The target is methylmalonyl-CoA epimerase from an unclassified member of Candidatus Tectomicrobia.

Target sequence: MFKEVHHIGIAAADMEAALRLYVEGAGARLIGREPSRDGTMEIAMLWLGNAFLEILAPRQGESAIRKFIERRGEGLHHVAYEVADIEGEFARLKSAGCELIDEKPRPGAMGSTIAFLKPKSTGGVLWELVVPGAGERKG

Starting minibinder sequence: GLTRKELLEKLITDLIGAKQMLPKYKASLKQTQKNQEEQPSLESDDLADVYTQAVASTKQNIQRLIRDIKEVLS

Modelled complex:
């Protein structure tokens, strides 16, 4: 079963503007920044006291996140739920008839292990399951 | 933890799995991009995001697994 909300993913057109808004405006703490694995976007993880905000911003060039923003605008992208046993939760959700995007859990940002479900199966909300990386800190 | 044999068995199993998944993610990405062009939807935009990162993640994971296997064998 899901332990808690781990993070809210947010699509932003400009990383620096988003960081200014959430750090200075909302008081979130920047935990870390890194490029995505394909280099097409930058990912920033912010701590707000009870969950992370994950900012997804396009880098130069074409990217899926840029297309997302062009069609939907900036804003909420996905919700990630922390799980203890991602293989078990993955199998359970598949058996319950959820459509999974990932056939198997895979590496995610900052040492995590993740899997996504199709929004059609989850009420139009993009769900992520996550096991945080060993070095992740909350706070 | 794992013995050397158990670690090697896990790494090889993971590598086989990743090599099986990569072409599936690539095919799914290609189909999703086709869907985006033919019948745009919010779901196809979400899927394109996820499949794009899954392809990249799986490629990097294959490279890491090969390196780790070589290290165990050395």
């Amino acid at each position: 079963m899901f332990k808690e909300v781990h993070h809210i993913g947010i699509a932003a057109a400009d990383m620096e503007a988003a960081l200014r808004l959430y750090v200075e405006g909302a008081g979130a703490r920047l935990i870390g920044r890194e490029p995505s694995r394909d280099g097409t976007m930058e990912i920033a993880m912010l701590w707000l006291g009870n969950a992370f905000l994950e900012i997804l911003a396009p880098r130069q060039g074409e990217s899926a996140i840029r297309k997302f923003i062009e069609r939907r605008g900036e804003g909420l992208h996905h919700v990630a739920y922390e799980v203890a046993d991602i293989e078990g939760e993955f199998a359970r959700l598949k058996s319950a008839g959820c459509e999974l995007i990932d056939e198997k859990p895979r590496p995610g940002a900052m040492g995590s292990t993740i899997a996504f479900l199709k929004p059609k199966s989850t009420g139009g909300v993009l769900w992520e399951l996550v096991v945080p990386g060993a070095g992740e800190r909350k706070g | 933890g794992l013995t050397r044999k158990e670690l090697l068995e896990k790494l090889i199993t993971d590598l086989i799995g990743a090599k099986q998944m990569l072409p599936k993610y690539k095919a799914s990405l290609k189909q999703t991009q086709k869907n985006q062009e033919e019948q745009p939807s919010l779901e196809s935009d979400d899927l394109a995001d996820v499949y794009t990162q899954a392809v990249a993640s799986t490629k990097q994971n294959i490279q890491r697994l090969i390196r780790d296997i070589k290290e165990v064998l050395s």

All structures and effects on binding described here are computed, not measured.

The first step puts isoleucine in place of the binder's Leu42 and alanine in place of Val50, and the variant underperforms the starting design in silico. Both positions lie on the binder's second helix, where Leu42 rests against target Arg72, and Val50 against target Ile101, Phe116 and Leu126. The variant cannot be placed reliably on the target. Alanine may leave that hydrophobic patch underfilled, although either replacement could be responsible. The starting design remains the reference, the best design so far, on which each step builds.

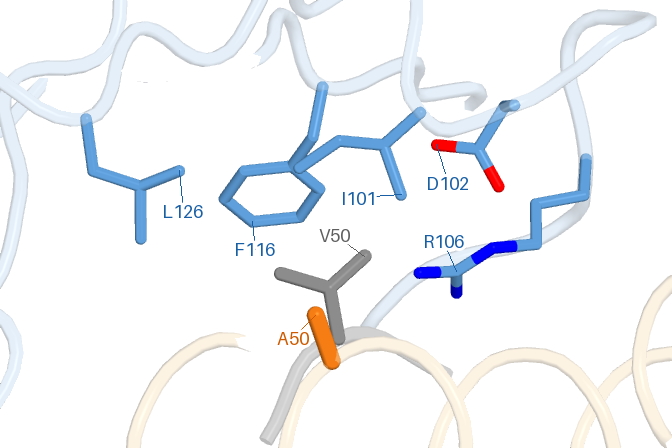
Alanine (orange) in place of Val50 (gray) is overlaid on the earlier pose, with target Ile101, Phe116 and Leu126 in blue. Here and below, any dashes link polar atoms that lie close in one sampled model; some don't hold up in repeat predictions, and the text doesn't count them.

With isoleucine in place of Val50 and arginine in place of Ala54, predicted binding is weaker. No dependable pose emerges, but in the reference Ala54 touches target Arg106, so arginine might bring like charges together. Isoleucine could equally crowd the space that valine fills.

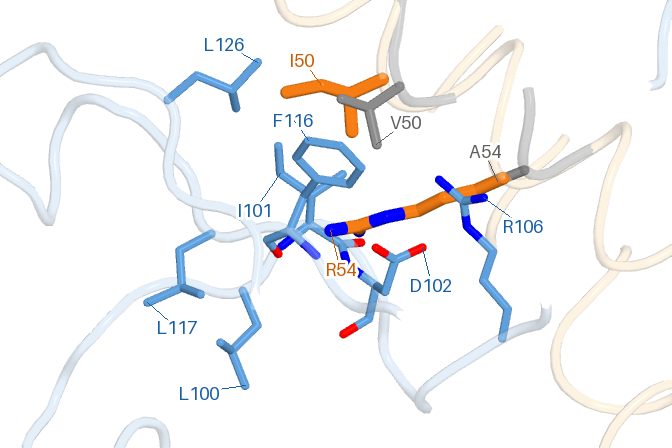
Isoleucine in place of Val50 and arginine in place of Ala54 are superimposed on the earlier pose near target Ile101, Arg106 and Phe116.

Valine in place of Asp49 is predicted to stabilize the complex. The aspartate lies against target Ala64 and hydrogen-bonds to target His77 and the backbone of Ile65. Valine gives up those bonds and packs against the same residues. Nearby, binder Asp45 reaches target Phe68, binder Thr52 meets target Asp38, and the backbone of binder Gln36 bonds to target Arg71. Plausibly, the old hydrogen bonds do not repay the cost of stripping water from a carboxylate. Val49 enters the reference.

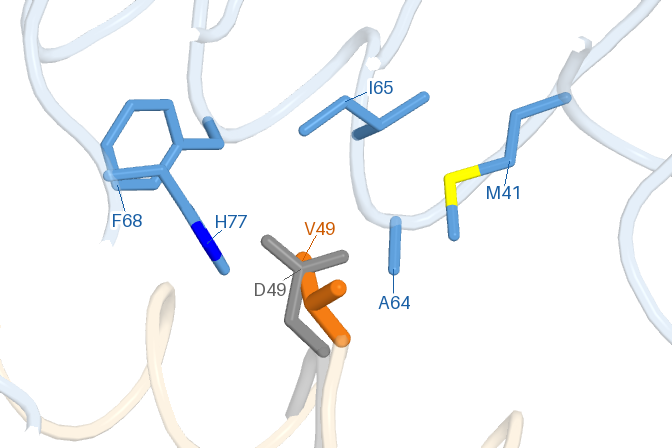
Valine in place of Asp49 is shown with target Ala64, Ile65 and His77.

Isoleucine in place of Ala54 leaves predicted binding about the same. The larger side chain extends beyond target Arg106 to Ile101 and Asp102. On the binder's first helix, however, Lys24 loses its salt bridge to target Glu103, and Tyr25 shifts from target Asp102 to the Glu103 backbone. Gains and losses may cancel, and the replacement is not retained.

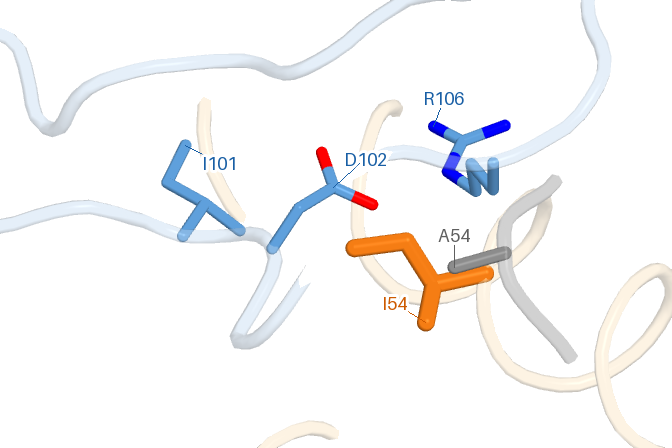
Isoleucine in place of Ala54 appears beside target Ile101, Asp102 and Arg106.

Serine in place of Thr3 makes no appreciable difference in silico. Neither residue holds a lasting contact with the target from this binder loop, and the reference stands.

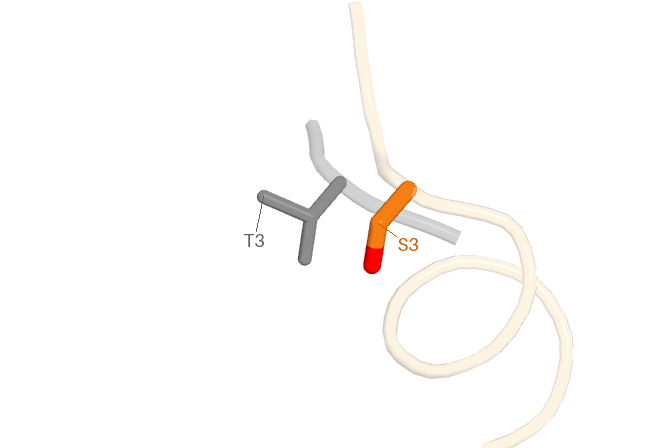
Serine in place of Thr3 has no target residue near enough to be drawn.

The next step combines valine in place of Asp46 with tyrosine in place of Ala54, and performs on a par with the reference in silico. Val46 forfeits a salt bridge to target Arg72, keeps target Pro119 and Leu126, and adds Phe68 and His77. Tyr54 hydrogen-bonds to target Asp102 and reaches Phe116, while binder Val50 loses contact with target Ile101. The replacements may be individually neutral or may offset each other, and neither is kept.

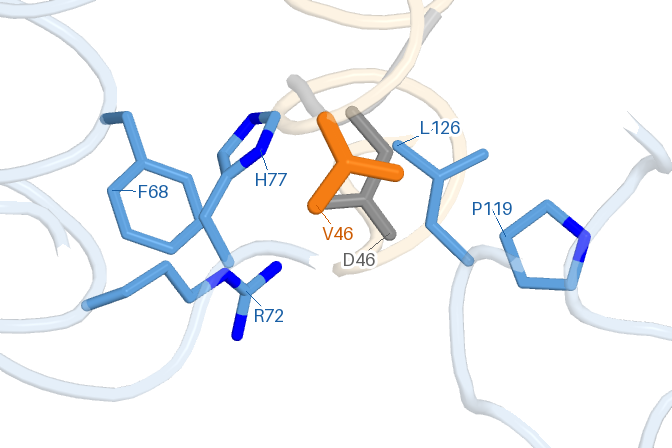
Valine in place of Asp46 is drawn among target Phe68, Arg72, His77, Pro119 and Leu126.

Tryptophan in place of Glu43 is predicted to destabilize the complex severely. The glutamate, early in the second helix, lies along target Pro119 and Lys120 and hydrogen-bonds to the Lys120 backbone. The variant's position is uncertain, so the cause can only be inferred: the indole may be unable to reproduce that polar contact.

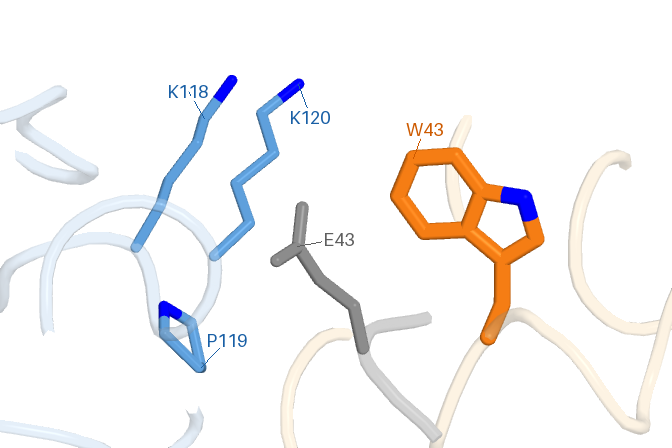
Tryptophan in place of Glu43 is laid over the earlier pose beside target Lys118, Pro119 and Lys120.

With aspartate in place of Glu37, predicted binding is essentially unchanged. The glutamate, on the first helix, has no persistent partner in this reference, and aspartate only grazes target Lys67. Glu37 stays.

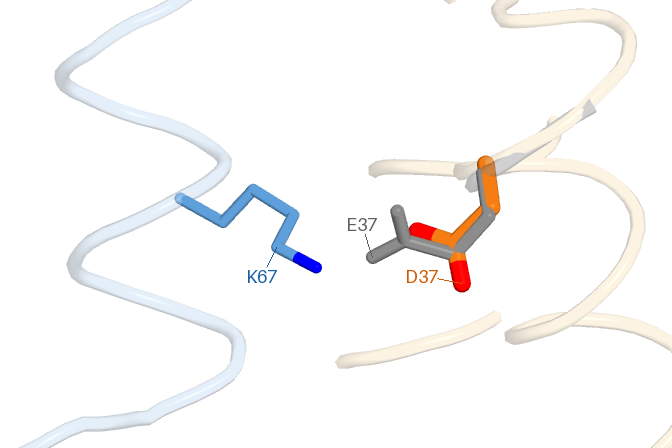
Aspartate in place of Glu37 is shown with target Lys67.

A variant with isoleucine in place of Glu43 underperforms by a wide margin in silico. It too yields no trustworthy arrangement of the complex. Since an aliphatic and an aromatic side chain both fare badly, loss of glutamate's charge or of its bond to target Lys120 seems a likelier cause than bulk alone.

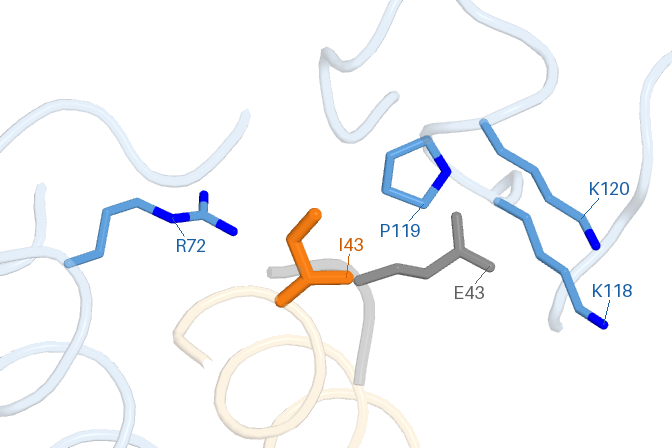
Isoleucine in place of Glu43 is overlaid on the earlier pose near target Arg72, Pro119 and Lys120.

Alanine in place of Val49 makes predicted binding much weaker. Valine fits against target Ala64, Ile65 and His77, whereas the alanine variant has no well-defined pose. The earlier gain over aspartate therefore probably depends on filling this space as well as on removing a charge.

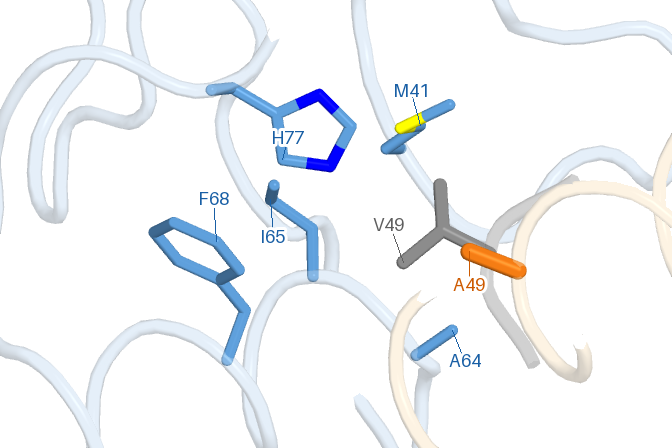
Alanine in place of Val49 is superimposed on the earlier pose with target Ala64, Ile65 and His77.

With leucine in place of Asp46, the design outperforms the reference in silico. Leucine trades the salt bridge with target Arg72 for packing against the rings of target Phe68 and His77, while retaining Pro119 and Leu126. Binder Leu42 also reaches Phe68, and a backbone hydrogen bond to Arg72 passes from binder Leu42 to Ser41. This largely nonpolar site appears to suit a hydrocarbon side chain. Valine touches the same residues without a net gain, perhaps because it is shorter or because Tyr54 accompanies it. Leu46 joins Val49 in the reference.

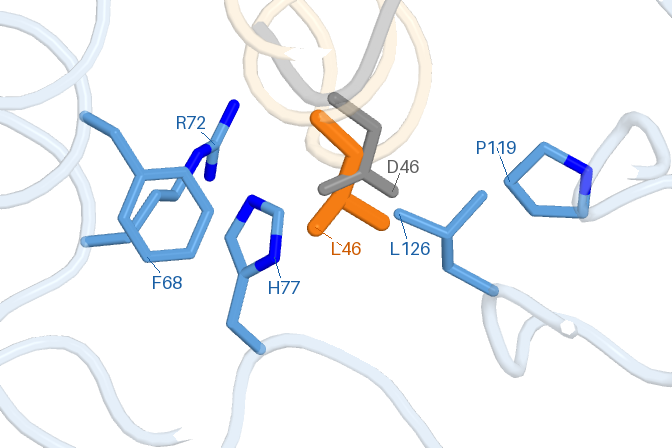
Leucine in place of Asp46 appears among target Phe68, Arg72, His77, Pro119 and Leu126.

Asparagine in place of Gln39 has little effect on predicted binding. Neither amide engages the target consistently from this binder loop, and glutamine is retained.

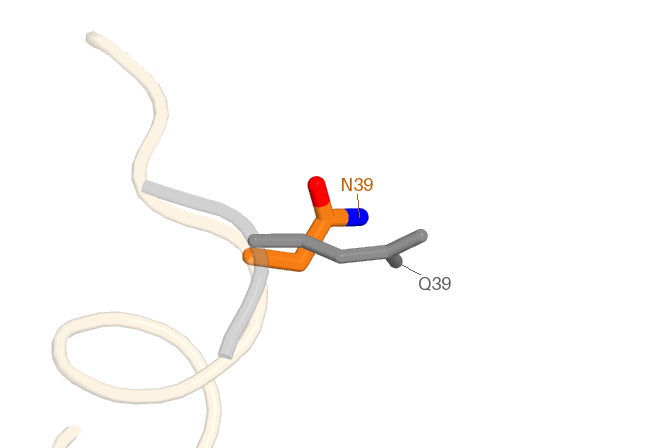
Asparagine in place of Gln39 is shown with no target residue in drawing range.

Together, arginine in place of Met21 and isoleucine in place of Ala54 are predicted to stabilize the complex. On the first helix, Arg21 keeps methionine's contact with target Glu103 and extends to Lys104. Ile54 packs against target Ile101, Asp102 and Arg106, where alanine only brushes Arg106. Binder Tyr25 again moves from target Asp102 to Glu103, but this time binder Lys24 keeps its salt bridge. Arginine may suit this acidic loop, although it forms no salt bridge itself. Isoleucine alone is neutral in an earlier reference and arginine is untested alone, so the gain belongs to the pair, and both are carried forward.

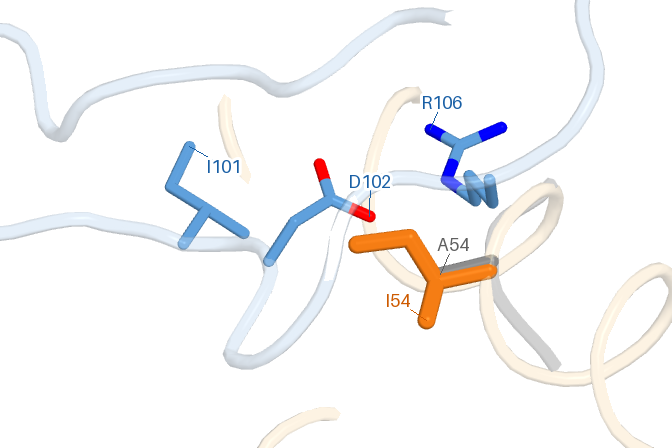
Isoleucine in place of Ala54 is drawn with target Ile101, Asp102 and Arg106.

Alanine in place of Gln53 weakens predicted binding. Glutamine hydrogen-bonds to target Asp38 and the Arg37 backbone while lying against target Met41. Alanine has only a glancing contact with target Arg106, and binder Val49 also loses touch with Met41. A methyl group presumably lacks the reach and polarity that this target loop needs.

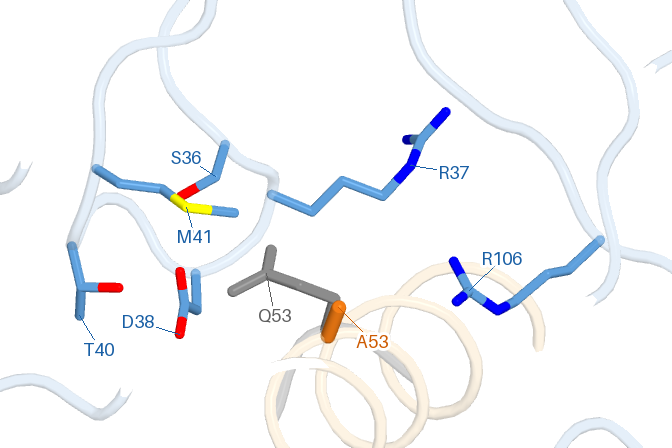
Alanine in place of Gln53 is shown near target Arg37, Asp38, Met41 and Arg106.

With serine in place of Glu37, the variant roughly matches the reference in silico. In the current reference the glutamate does form a salt bridge with target Lys67, which serine abandons without finding another partner. That ion pair apparently contributes little, and the reference is unchanged.

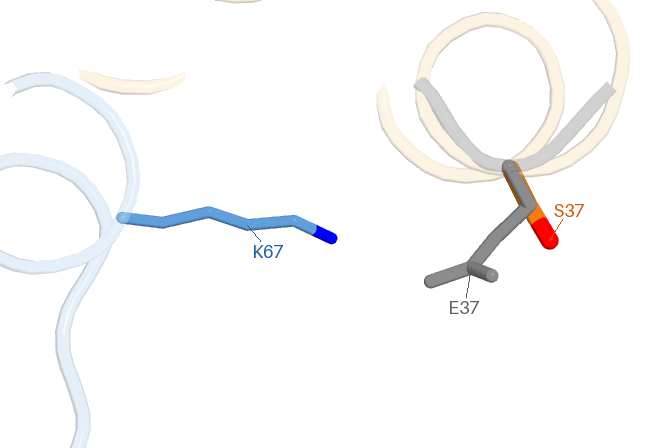
Serine in place of Glu37 appears with target Lys67.

Pairing leucine in place of Lys24 with valine in place of Asp45 is predicted to destabilize the complex greatly. In the reference, Lys24 pairs with target Glu103, and Asp45 forms salt bridges with target Arg71 and Arg72 while touching Phe68. The variant cannot be positioned with confidence. Losing complementary charges on both helices is a reasonable explanation, but the share of each replacement is unknown.

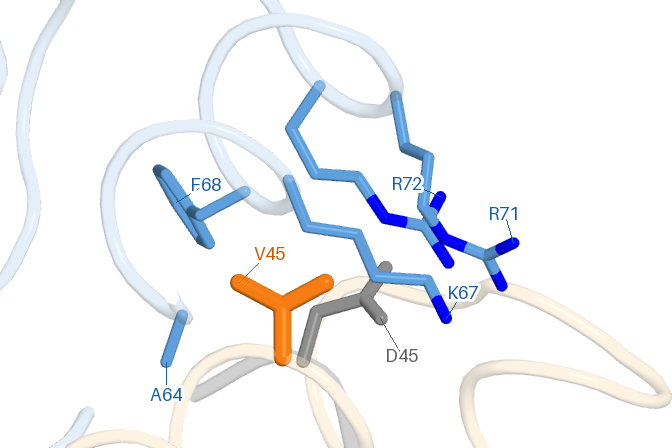
Valine in place of Asp45 is laid over the earlier pose beside target Phe68, Arg71 and Arg72.

A design with tyrosine in place of Ile54 and alanine in place of Ser57 underperforms in silico. Tyrosine keeps isoleucine's partners and adds target Phe116 and a hydrogen bond to Asp102. Ala57 settles against target Arg37, whereas serine skims Arg37, Arg106 and Pro107. These local contacts do not explain the decline. The cost may arise on the first helix, where binder Tyr25 loses its hold on target Glu103 and binder Arg21 comes close to the like charge of target Lys104. Neither replacement is adopted.

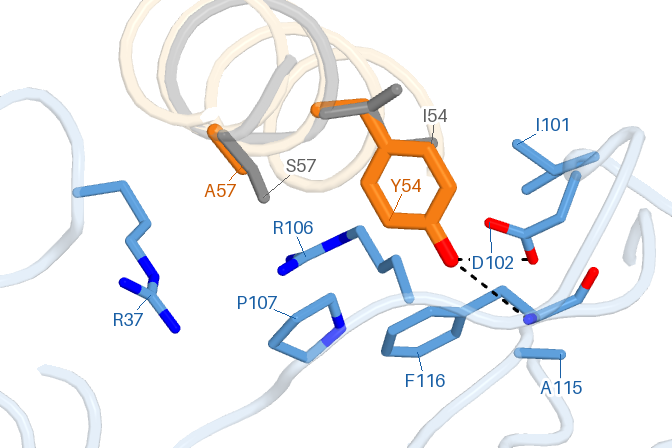
Tyrosine in place of Ile54 and alanine in place of Ser57 are shown with target Arg37, Asp102, Arg106 and Phe116.

The best design carries arginine in place of Met21, leucine in place of Asp46, valine in place of Asp49 and isoleucine in place of Ala54. It far outperforms the starting design in silico, and its interface is predicted with confidence.

Final sequence: GLTRKELLEKLITDLIGAKQRLPKYKASLKQTQKNQEEQPSLESDLLAVVYTQIVASTKQNIQRLIRDIKEVLS

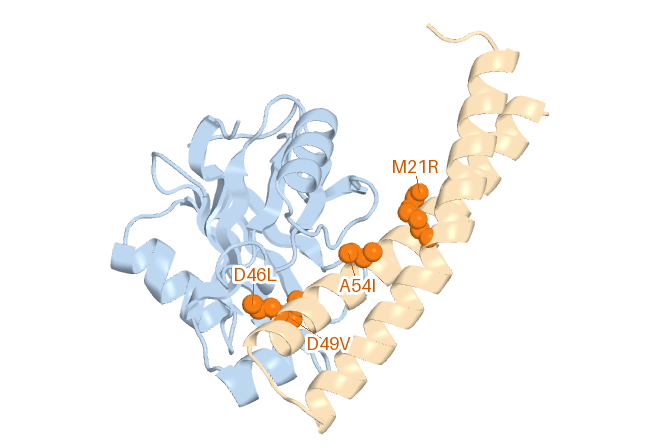
The whole final complex shows the target in pale blue and the binder in pale orange, with side chains that differ from the start as orange spheres.

The predictions favor a binder whose second helix presents a well-filled aliphatic face: leucine at 46 against target Phe68, His77, Pro119 and Leu126; valine at 49 against target Met41, Ala64, Ile65 and His77; and valine at 50 against target Ile101, Phe116 and Leu126. Isoleucine at 54 extends this face and is favored together with arginine at 21. Around it, the predictions favor keeping polar binder residues: Glu43 for the backbone of target Lys120, Gln53 for target Arg37 and Asp38, and, on evidence from combined replacements only, Asp45 for target Arg71 and Arg72, and Lys24 and Tyr25 for target Glu103.

They disfavor aspartate at binder positions 46 and 49, even though it makes polar bonds there, as well as alanine at 49 or 53, hydrophobic residues at 43, and making 24 and 45 nonpolar together. Resizing Val50 and placing arginine or tyrosine at 54 bring no predicted benefit in the combinations tried, while the modest changes at binder positions 3, 37 and 39 matter little.